A minibinder against a Flavobacterium TonB C-terminal domain-containing protein

The target, a TonB C-terminal domain-containing protein from an unclassified Flavobacterium, had this sequence: MKNLLLSLSLLLSLTALSQEKGIETEIANASFQTVPETDNTIYNTPELRPEFPGGITAFLQFVSTRFVTPATTEAINGNLLVTFVIEKDGTLTDIKVLRDLGFGTGQEAVRVLQQSPKWKAGIQNGRPVRTRFSLPIRIVTTPDTPAETGK

The starting design was a 64-residue minibinder: NERKRKEMKEMLEFAKRQLEKNGGKVVIPAPGPESPFGYSEEEMEEFDRLFDEIVEEYRRRKRQ

A model of the two together, with the target as the first chain:
Amino acid sequence: MKNLLLSLSLLLSLTALSQEKGIETEIANASFQTVPETDNTIYNTPELRPEFPGGITAFLQFVSTRFVTPATTEAINGNLLVTFVIEKDGTLTDIKVLRDLGFGTGQEAVRVLQQSPKWKAGIQNGRPVRTRFSLPIRIVTTPDTPAETGK
Amino acid sequence: NERKRKEMKEMLEFAKRQLEKNGGKVVIPAPGPESPFGYSEEEMEEFDRLFDEIVEEYRRRKRQ
């Protein structure tokens, strides 16, 4: 029973791949006739997402090791929200802070993202496209002065 | 979704390590609907709950 289910799943995958190839070809021809040769559309959900070189683990490391937390008398605990565009060549542009936590954290996020290596660009209809991300950055700090004496 | 579950586990484990390394401080890119990770609002809320638990557990251990 298990082996039969696995075989069926593999067969469905092969037939779906064959059907997708045929459909993709037909759609591509139609799109070429009606779409401008240069597509500057910014996609939110392209067929293939942009990827940071080295994947999610490398991206976590990149942001976390370069982001300098501020020295404050108050703890920070929140989501900084930034948006940016991954261009067709993988560079980051239009880096903007949508929700700032203060203490210079918004400016620091921009500084860090400006140091980004090139990403693999998003792909739509077999071509690189511009993609917009909105990225929450969770920031937790402790006060630089011990504040827990007494209470 | 196995890819998102694996990614979220990696993010939470990374957060645990950063808390220990940096004395209770962590900066981590997080999931969101239009983030590079492509998570839903429900998945983002789940991440936030689990992340908060990790931080609180760290702080409890430090206060012991």
């Amino acid at each position: 029973m298990k082996n039969l289910l696995l075989s069926l799943s593999l067969l469905l995958s092969l037939t779906a791949l064959s059907q997708e190839k045929g459909i993709e070809t037909e759609i591509a021809n139609a799109s070429f006739q009606t779409v401008p040769e240069t597509d500057n559309t910014i996609y939110n959900t392209p067929e293939l997402r942009p990827e940071f070189p080295g994947g999610i683990t490398a991206f976590l490391q990149f942001v976390s090791t370069r982001f300098v937390t501020p020295a404050t008398t108050e703890a920070i605990n929140g989501n900084l929200l930034v948006t940016f565009v991954i261009e067709k060549d993988g560079t980051l542009t239009d880096i903007k802070v949508l929700r700032d936590l203060g203490f210079g954290t918004g400016q620091e996020a921009v500084r860090v993202l400006q140091q980004s290596p090139k990403w693999k660009a998003g792909i739509q209809n077999g071509r690189p496209v511009r993609t917009r991300f909105s990225l929450p950055i969770r920031i937790v700090t402790t006060p630089d002065t011990p504040a827990e004496t007494g209470k | 979704n196995e890819r998102k579950r694996k990614e979220m586990k990696e993010m939470l484990e990374f957060a645990k390590r950063q808390l220990e390394k940096n004395g209770g401080k962590v900066v981590i890119p997080a999931p969101g609907p239009e983030s590079p990770f492509g998570y839903s609002e429900e998945e983002m809320e789940e991440f936030d709950r689990l992340f908060d638990e990790i931080v609180e557990e760290y702080r409890r251990r430090k206060r012991q």

The binder's short strand, residues 26 to 29, paired with a target strand through backbone hydrogen bonds to Arg138 and Val140, and the following loop extended the pairing to the target's Pro136 and Ser134. The binder's first helix lay against a target helix bearing Ile56, Leu60 and Ser64, while its second helix covered the target's Arg138 and Val140.

All structures and binding changes described here were computed, and none was measured in the lab. Each mutant was built from and compared with the reference, meaning the best design up to that point.

The first mutation, Gly38Pro, changed a binder loop residue that only grazed the target's Arg49. For this mutant, predicted binding was steady. The proline rested against Arg49, while the binder's Pro29 lost contact with the target's Leu135. The loop apparently tolerated a stiffer residue without profiting from it, and the starting design remained the reference.

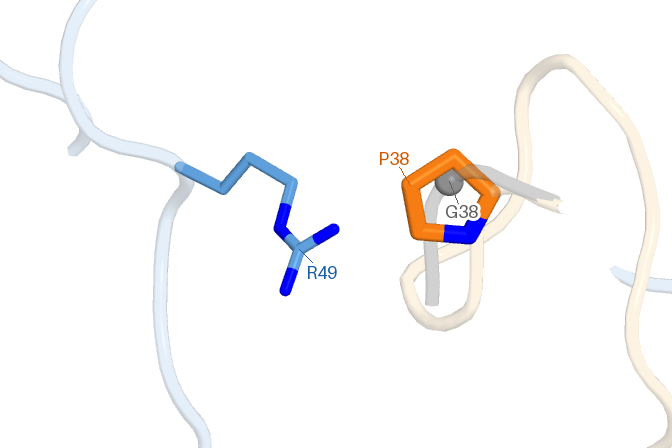
Gly38Pro beside the target's Arg49, with the old residue in gray, the new one in orange and target residues in blue. Dashes in these pictures mark polar contacts in a single prediction; the text follows the consensus of the predictions, so the two can differ.

Glu7Gln and Pro31Ala came together. Glu7, in the first helix, lay against the target's Ile56, and Pro31, in the loop, brushed its Pro136. With both mutations, binding was expected to decrease relative to the reference. The new residues kept much the same contacts, leaving the drop unexplained, although losing a charge or loosening the loop might have contributed.

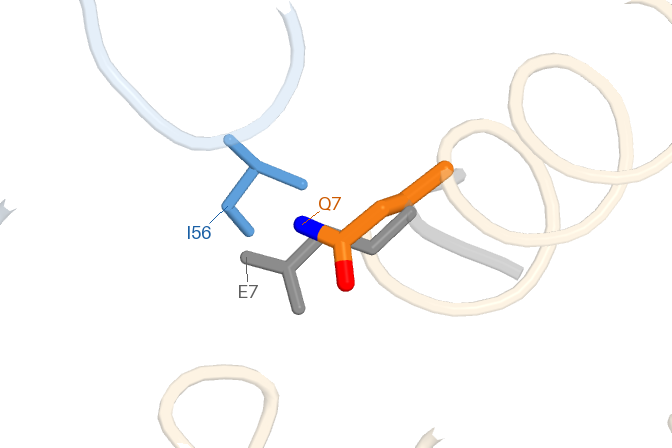
Glu7Gln beside the target's Ile56.

Glu34Asn and Asp48Glu were also paired. In the loop, Glu34 hydrogen-bonded to the target's Ser134 through both backbone and side chain; in the second helix, Asp48 formed a salt bridge with its Arg138. Predicted binding afterwards was better than that of the reference. Asn34 kept only the backbone bond, Glu48 kept the bridge and added a hydrogen bond to the target's Asn79, and the binder's Met44 met the target's Pro136. Glutamate's longer reach may have helped, but neither mutation was tested alone. Both were carried forward in the new reference.

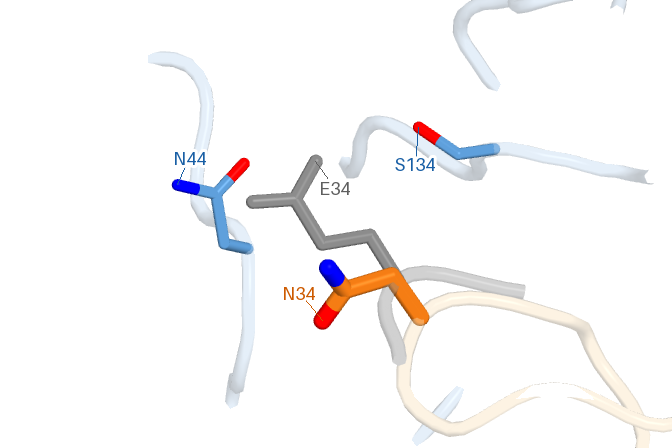
Glu34Asn with the target's Asn44 and Ser134.

Phe14Leu replaced a first-helix ring that spread over the target's Leu60, Gln61 and Ser64. For this mutant, modelled binding held steady. Leucine reached only Leu60, but the binder's Gln18 gained a hydrogen bond to Ser64. A smaller hydrophobic side chain seemed sufficient, though the reference kept phenylalanine.

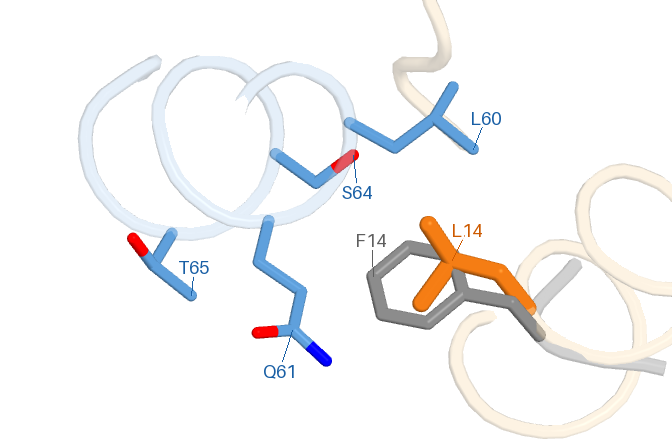
Phe14Leu against the target's Leu60, Gln61, Ser64 and Thr65.

Asn1Ser altered the binder's N-terminus, which had no lasting hold on the target, and the accompanying Lys25Asn altered a loop residue leaning on the target's Thr141. Binding was expected to stay level with the reference. Ser1 remained free, while Asn25 kept the Thr141 contact and hydrogen-bonded to the backbone of the target's Thr142. At this probably exposed edge, water could have competed for such a bond.

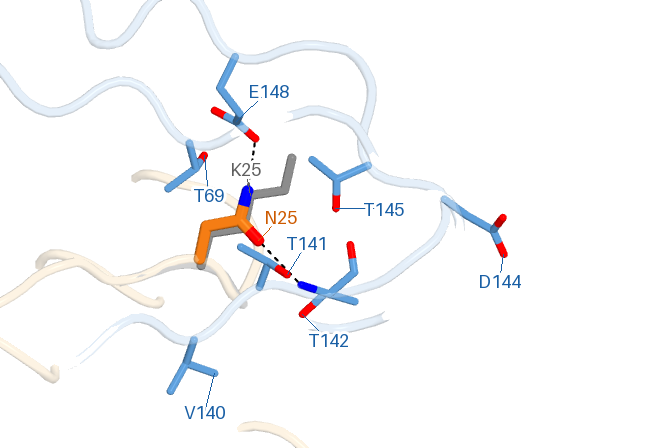
Lys25Asn near the target's Thr141, Thr142 and Asp144.

Phe37Arg and Phe51Tyr changed two aromatic residues. Phe37, in the loop, sat against the target's Ile56 and Phe59, and Phe51, in the second helix, covered its Arg138 and Val140. Predicted binding after these mutations was far worse than that of the reference. Tyr51 kept its partners, but Arg37 left the hydrophobic patch for a salt bridge with the target's Glu51, and the binder's Asn34 lost its backbone bond to the target's Ser134. Putting a charge in that patch was a plausible cause, though the tyrosine could not be excluded.

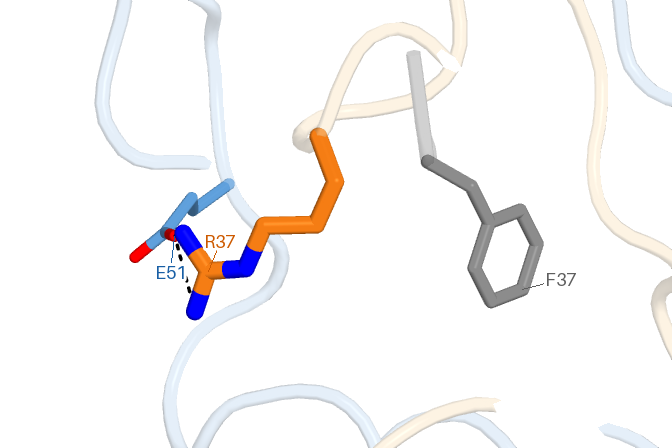
Phe37Arg and the target's Glu51, with the old binder laid onto the new pose.

Lys25Asn was then tried alone, again replacing the lysine beside the target's Thr141. For this mutant, computed binding was essentially unchanged. The bond to the target's Thr142 backbone reappeared, and the binder's Gly24 and Arg59 also found hydrogen bonds nearby. Extra polar contacts at the rim evidently added little.

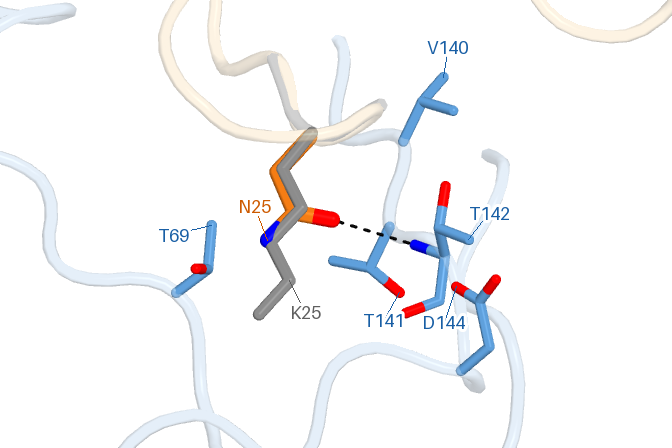
Lys25Asn near the target's Val140, Thr141 and Thr142.

Glu48Val removed the acid that engaged the target's Asn79 and Arg138. Binding was expected to decrease relative to the reference. Valine scarcely reached Arg138, and the binder's Val26 and Ala30 lost packing against the target's strand. Short and uncharged, valine could replace neither the salt bridge nor the hydrogen bond, which likely explained the decline.

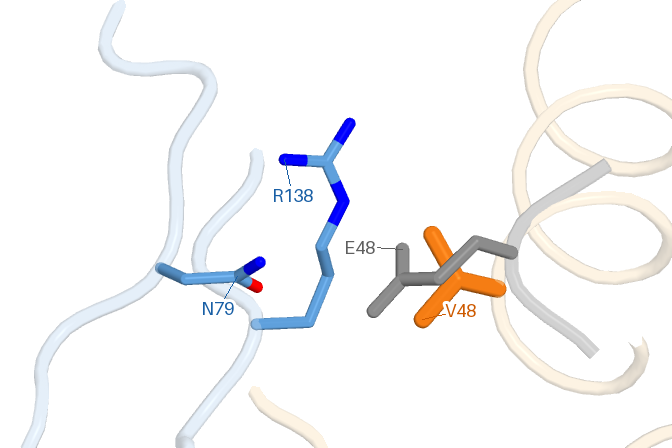
Glu48Val with the target's Asn79 and Arg138.

Phe51Arg replaced the ring lying over the target's Arg138 and Val140. Predicted binding after this mutation was worse than that of the reference. Arg51 no longer touched Val140 and brought its positive charge up against Arg138, while the binder's Phe14 and Ile28 came away from the target's Leu60. Repulsion and lost hydrophobic cover probably both mattered.

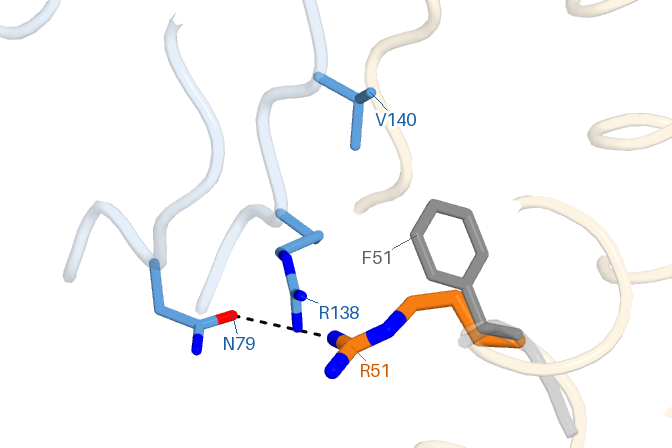
Phe51Arg with the target's Asn79, Arg138 and Val140.

Pro36Tyr was combined with Phe51Gln. The loop proline nestled among the target's Phe59, Trp119 and Phe133, and Phe51 covered its Arg138 and Val140. For this pair, predicted binding was much lower. Tyr36 left the aromatic pocket and merely skimmed the target's Ser134. Gln51 hydrogen-bonded to Arg138 but lost Val140, and the binder's Glu48 lost its salt bridge. Tyrosine may have been too large for the pocket, but either mutation could have contributed.

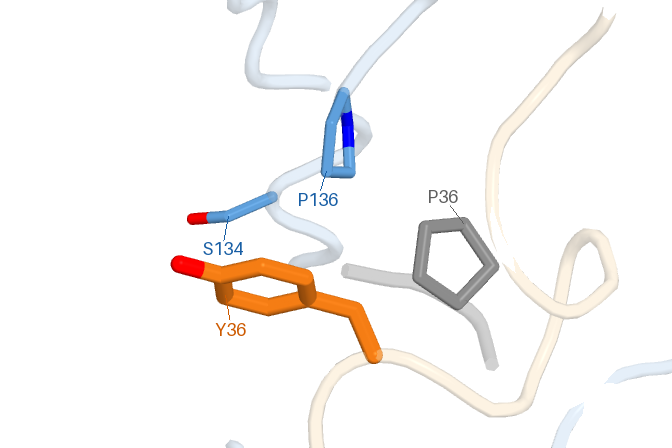
Pro36Tyr near the target's Ser134 and Pro136, with the old binder laid onto the new pose.

Ile28Met changed a strand residue whose side chain touched the target's Leu60 and whose backbone paired with its Arg138. Binding was expected to stay level with the reference. Methionine preserved both interactions, suggesting that another long hydrophobic side chain could serve here. The reference retained isoleucine.

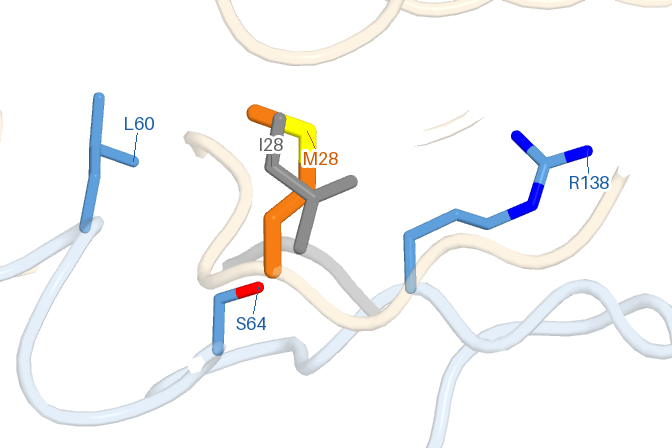
Ile28Met with the target's Leu60, Ser64 and Arg138.

Glu10Ala shortened a first-helix residue that had only glancing contact with the target's Thr57. Modelled binding afterwards was on par with that of the reference. Alanine made no persistent contact, so the glutamate had probably contributed little.

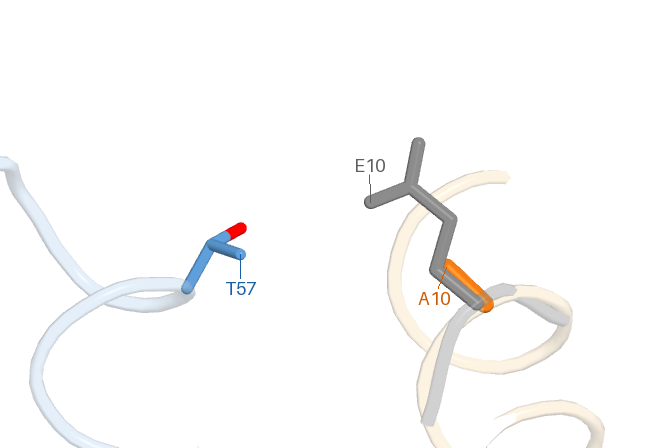
Glu10Ala near the target's Thr57.

Gly24Gln and Lys25Phe changed the loop leading into the binder's strand. Gly24 lightly touched target residues 140 to 142, and Lys25 leaned on the target's Thr141. For this mutant, predicted binding was much lower. Gln24 reached the target's Thr69 and Thr141, while Phe25 lay against its Arg138 and Val140 and paired with the Val140 backbone, a role previously held by the binder's Val26. The binder's Val26, Ile28 and Pro29 all lost packing, suggesting that the strand had slipped out of register.

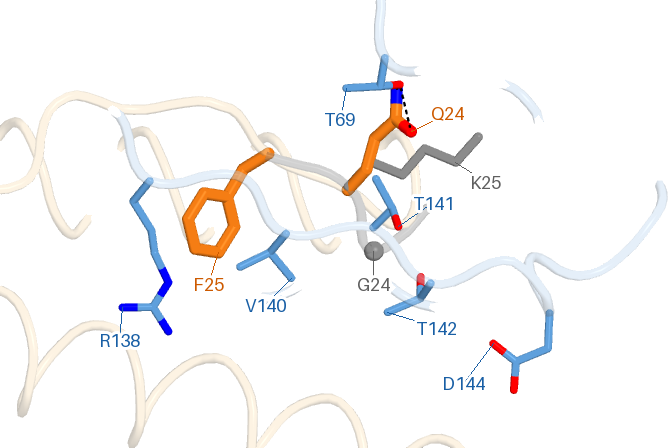
Gly24Gln and Lys25Phe with the target's Thr69, Arg138, Val140 and Thr141.

Ile28Val was paired with Phe51Arg, altering the residue against the target's Leu60 and the ring over its Arg138 and Val140. Binding was expected to fall steeply relative to the reference. Val28 kept its backbone bond but missed Leu60, and Arg51 again crowded Arg138. Since Phe51Arg alone had cost less, shortening residue 28 probably added to the damage.

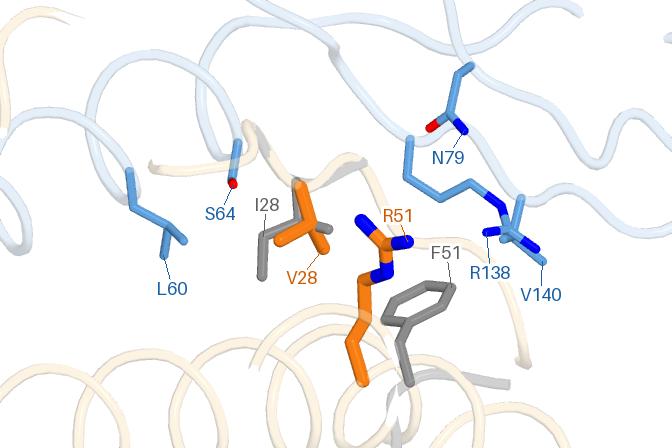
Ile28Val and Phe51Arg with the target's Leu60, Arg138 and Val140.

Asn34Thr changed the loop residue whose backbone bonded to the target's Ser134. Predicted binding after this mutation was worse than that of the reference. Threonine kept that bond and even added packing and a further hydrogen bond to Ser134, so the contacts did not explain the result. Its branched side chain may have suited the loop's shape less well.

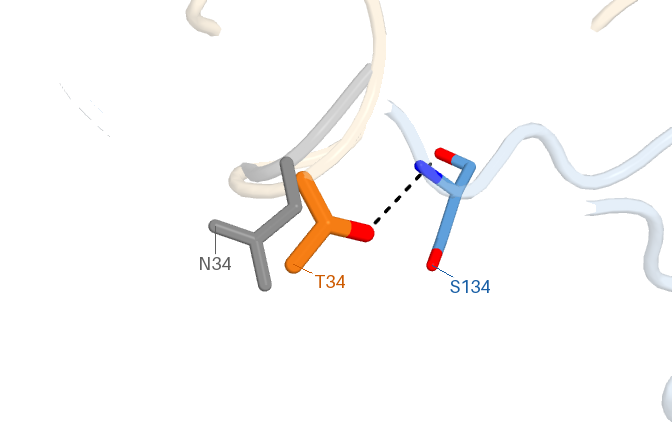
Asn34Thr beside the target's Ser134.

Lys9Glu reversed the charge of a first-helix residue with no regular target contact. For this mutant, predicted binding was higher. Glu9 did not touch the target either. The binder's Met11 gained contact with the target's Thr57, while its Ser35, Phe37 and Met44 each lost an interaction. These shifts offered no clear explanation, though an indirect effect on the helix or on overall charge was possible. This mutant became the reference.

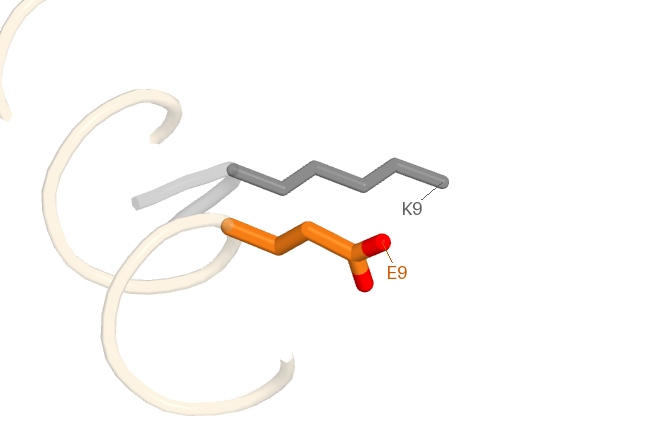
Lys9Glu, with no target residue close enough to be drawn.

Val55Met lengthened a second-helix residue resting on the target's Val140. Binding was expected to decrease sharply relative to the reference. Methionine still touched Val140, but the binder's Val26 no longer did, and its Met11 and Pro29 also lost contacts. The longer side chain probably crowded a snug hydrophobic cluster.

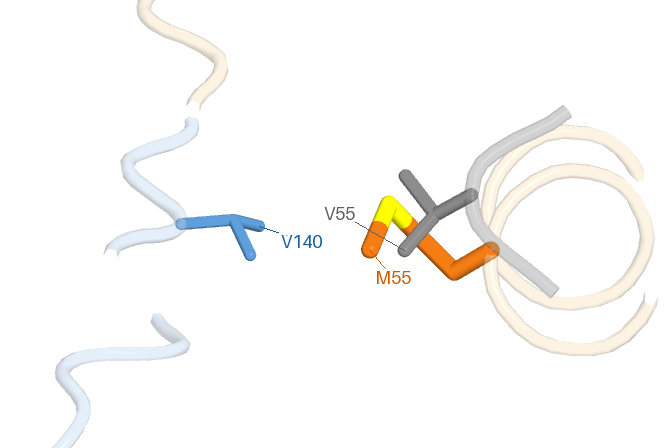
Val55Met against the target's Val140.

Gly23His came with Val27Thr. Gly23, in the loop, skirted the target's Thr142, while Val27, in the strand, lay against its Phe67 and Ile139 and made a backbone bond to its Ser64. Computed binding afterwards was worse than that of the reference. Thr27 kept those contacts and added a hydrogen bond to the target's Thr69, and the His23 backbone bonded to its Thr145. However, the binder's Lys25 lost a salt bridge with the target's Asp144. Burying a hydroxyl or losing glycine's flexibility could each have been costly.

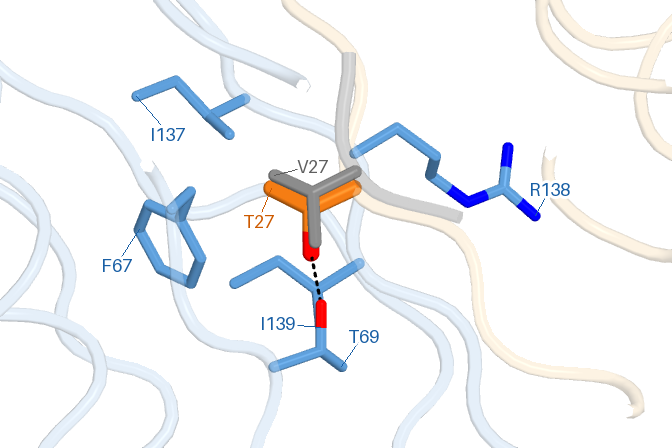
Val27Thr with the target's Phe67, Thr69 and Ile139.

Val26Tyr and Phe51Ser changed two residues touching the target's Val140; Val26 also paired with its backbone, and Phe51 also covered the target's Arg138. For this mutant, predicted binding was much lower. Tyr26 kept the pairing and contacted both target residues, hydrogen-bonding to Arg138, but Ser51 lost touch with the target and the binder's Ile28 left the target's Leu60. A ring supplied from the strand apparently could not rebuild the original cluster.

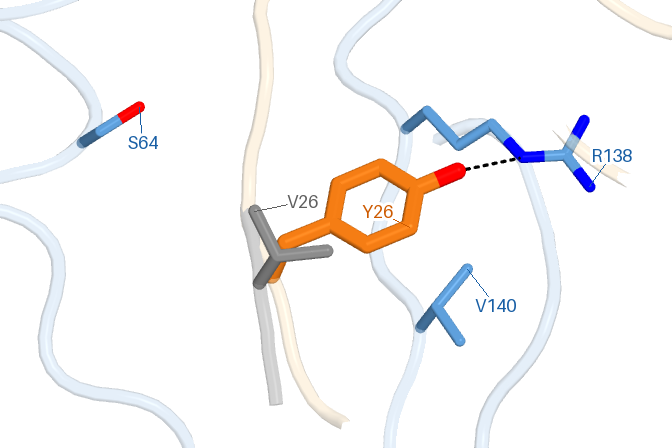
Val26Tyr with the target's Ser64, Arg138 and Val140.

The best design overall carried Lys9Glu, Glu34Asn and Asp48Glu, and its predicted binding was far better than that of the starting design: NERKRKEMEEMLEFAKRQLEKNGGKVVIPAPGPNSPFGYSEEEMEEFERLFDEIVEEYRRRKRQ

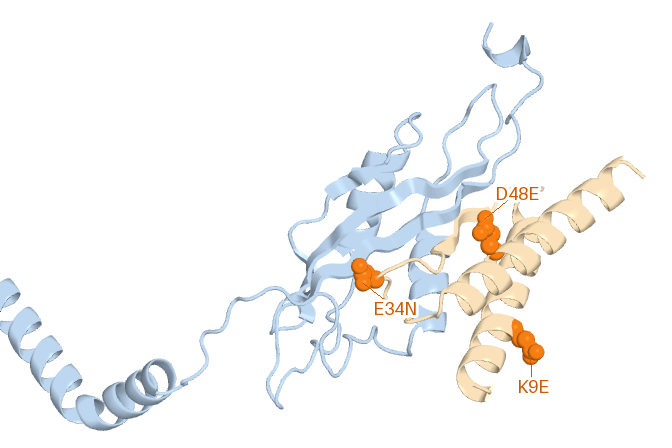
The final complex, with the target in pale blue, the binder in pale orange and the side chains that differ from the start as orange spheres.

Taken together, the predictions favored a binder strand held in register along target residues 134 to 140 and surrounded by well-fitted hydrophobic side chains. Binder Val26, Phe51 and a compact Val55 enclosed the target's Val140, and binder Val27 met its Phe67 and Ile139. Against the target's Leu60, binder position 28 accepted isoleucine or methionine, and position 14 phenylalanine or leucine. Binder Met11, Pro29 and Phe37 covered more of that helix, while Pro36 sat against the target's Trp119 and Phe133, though none was tested alone.

Near the target's Arg138, the predictions favored acids at binder positions 48 and 52, although only the Asp52 bridge was evident in the final model and that position was never varied. They also preferred asparagine to threonine at binder position 34 and, for unclear reasons, glutamate to lysine at position 9. They disfavored a positive charge at 51, valine at 48, extra length at 55, and combinations that disturbed the strand or pulled the loop from its hydrophobic patch. Added hydrogen bonds at the rim brought no predicted gain.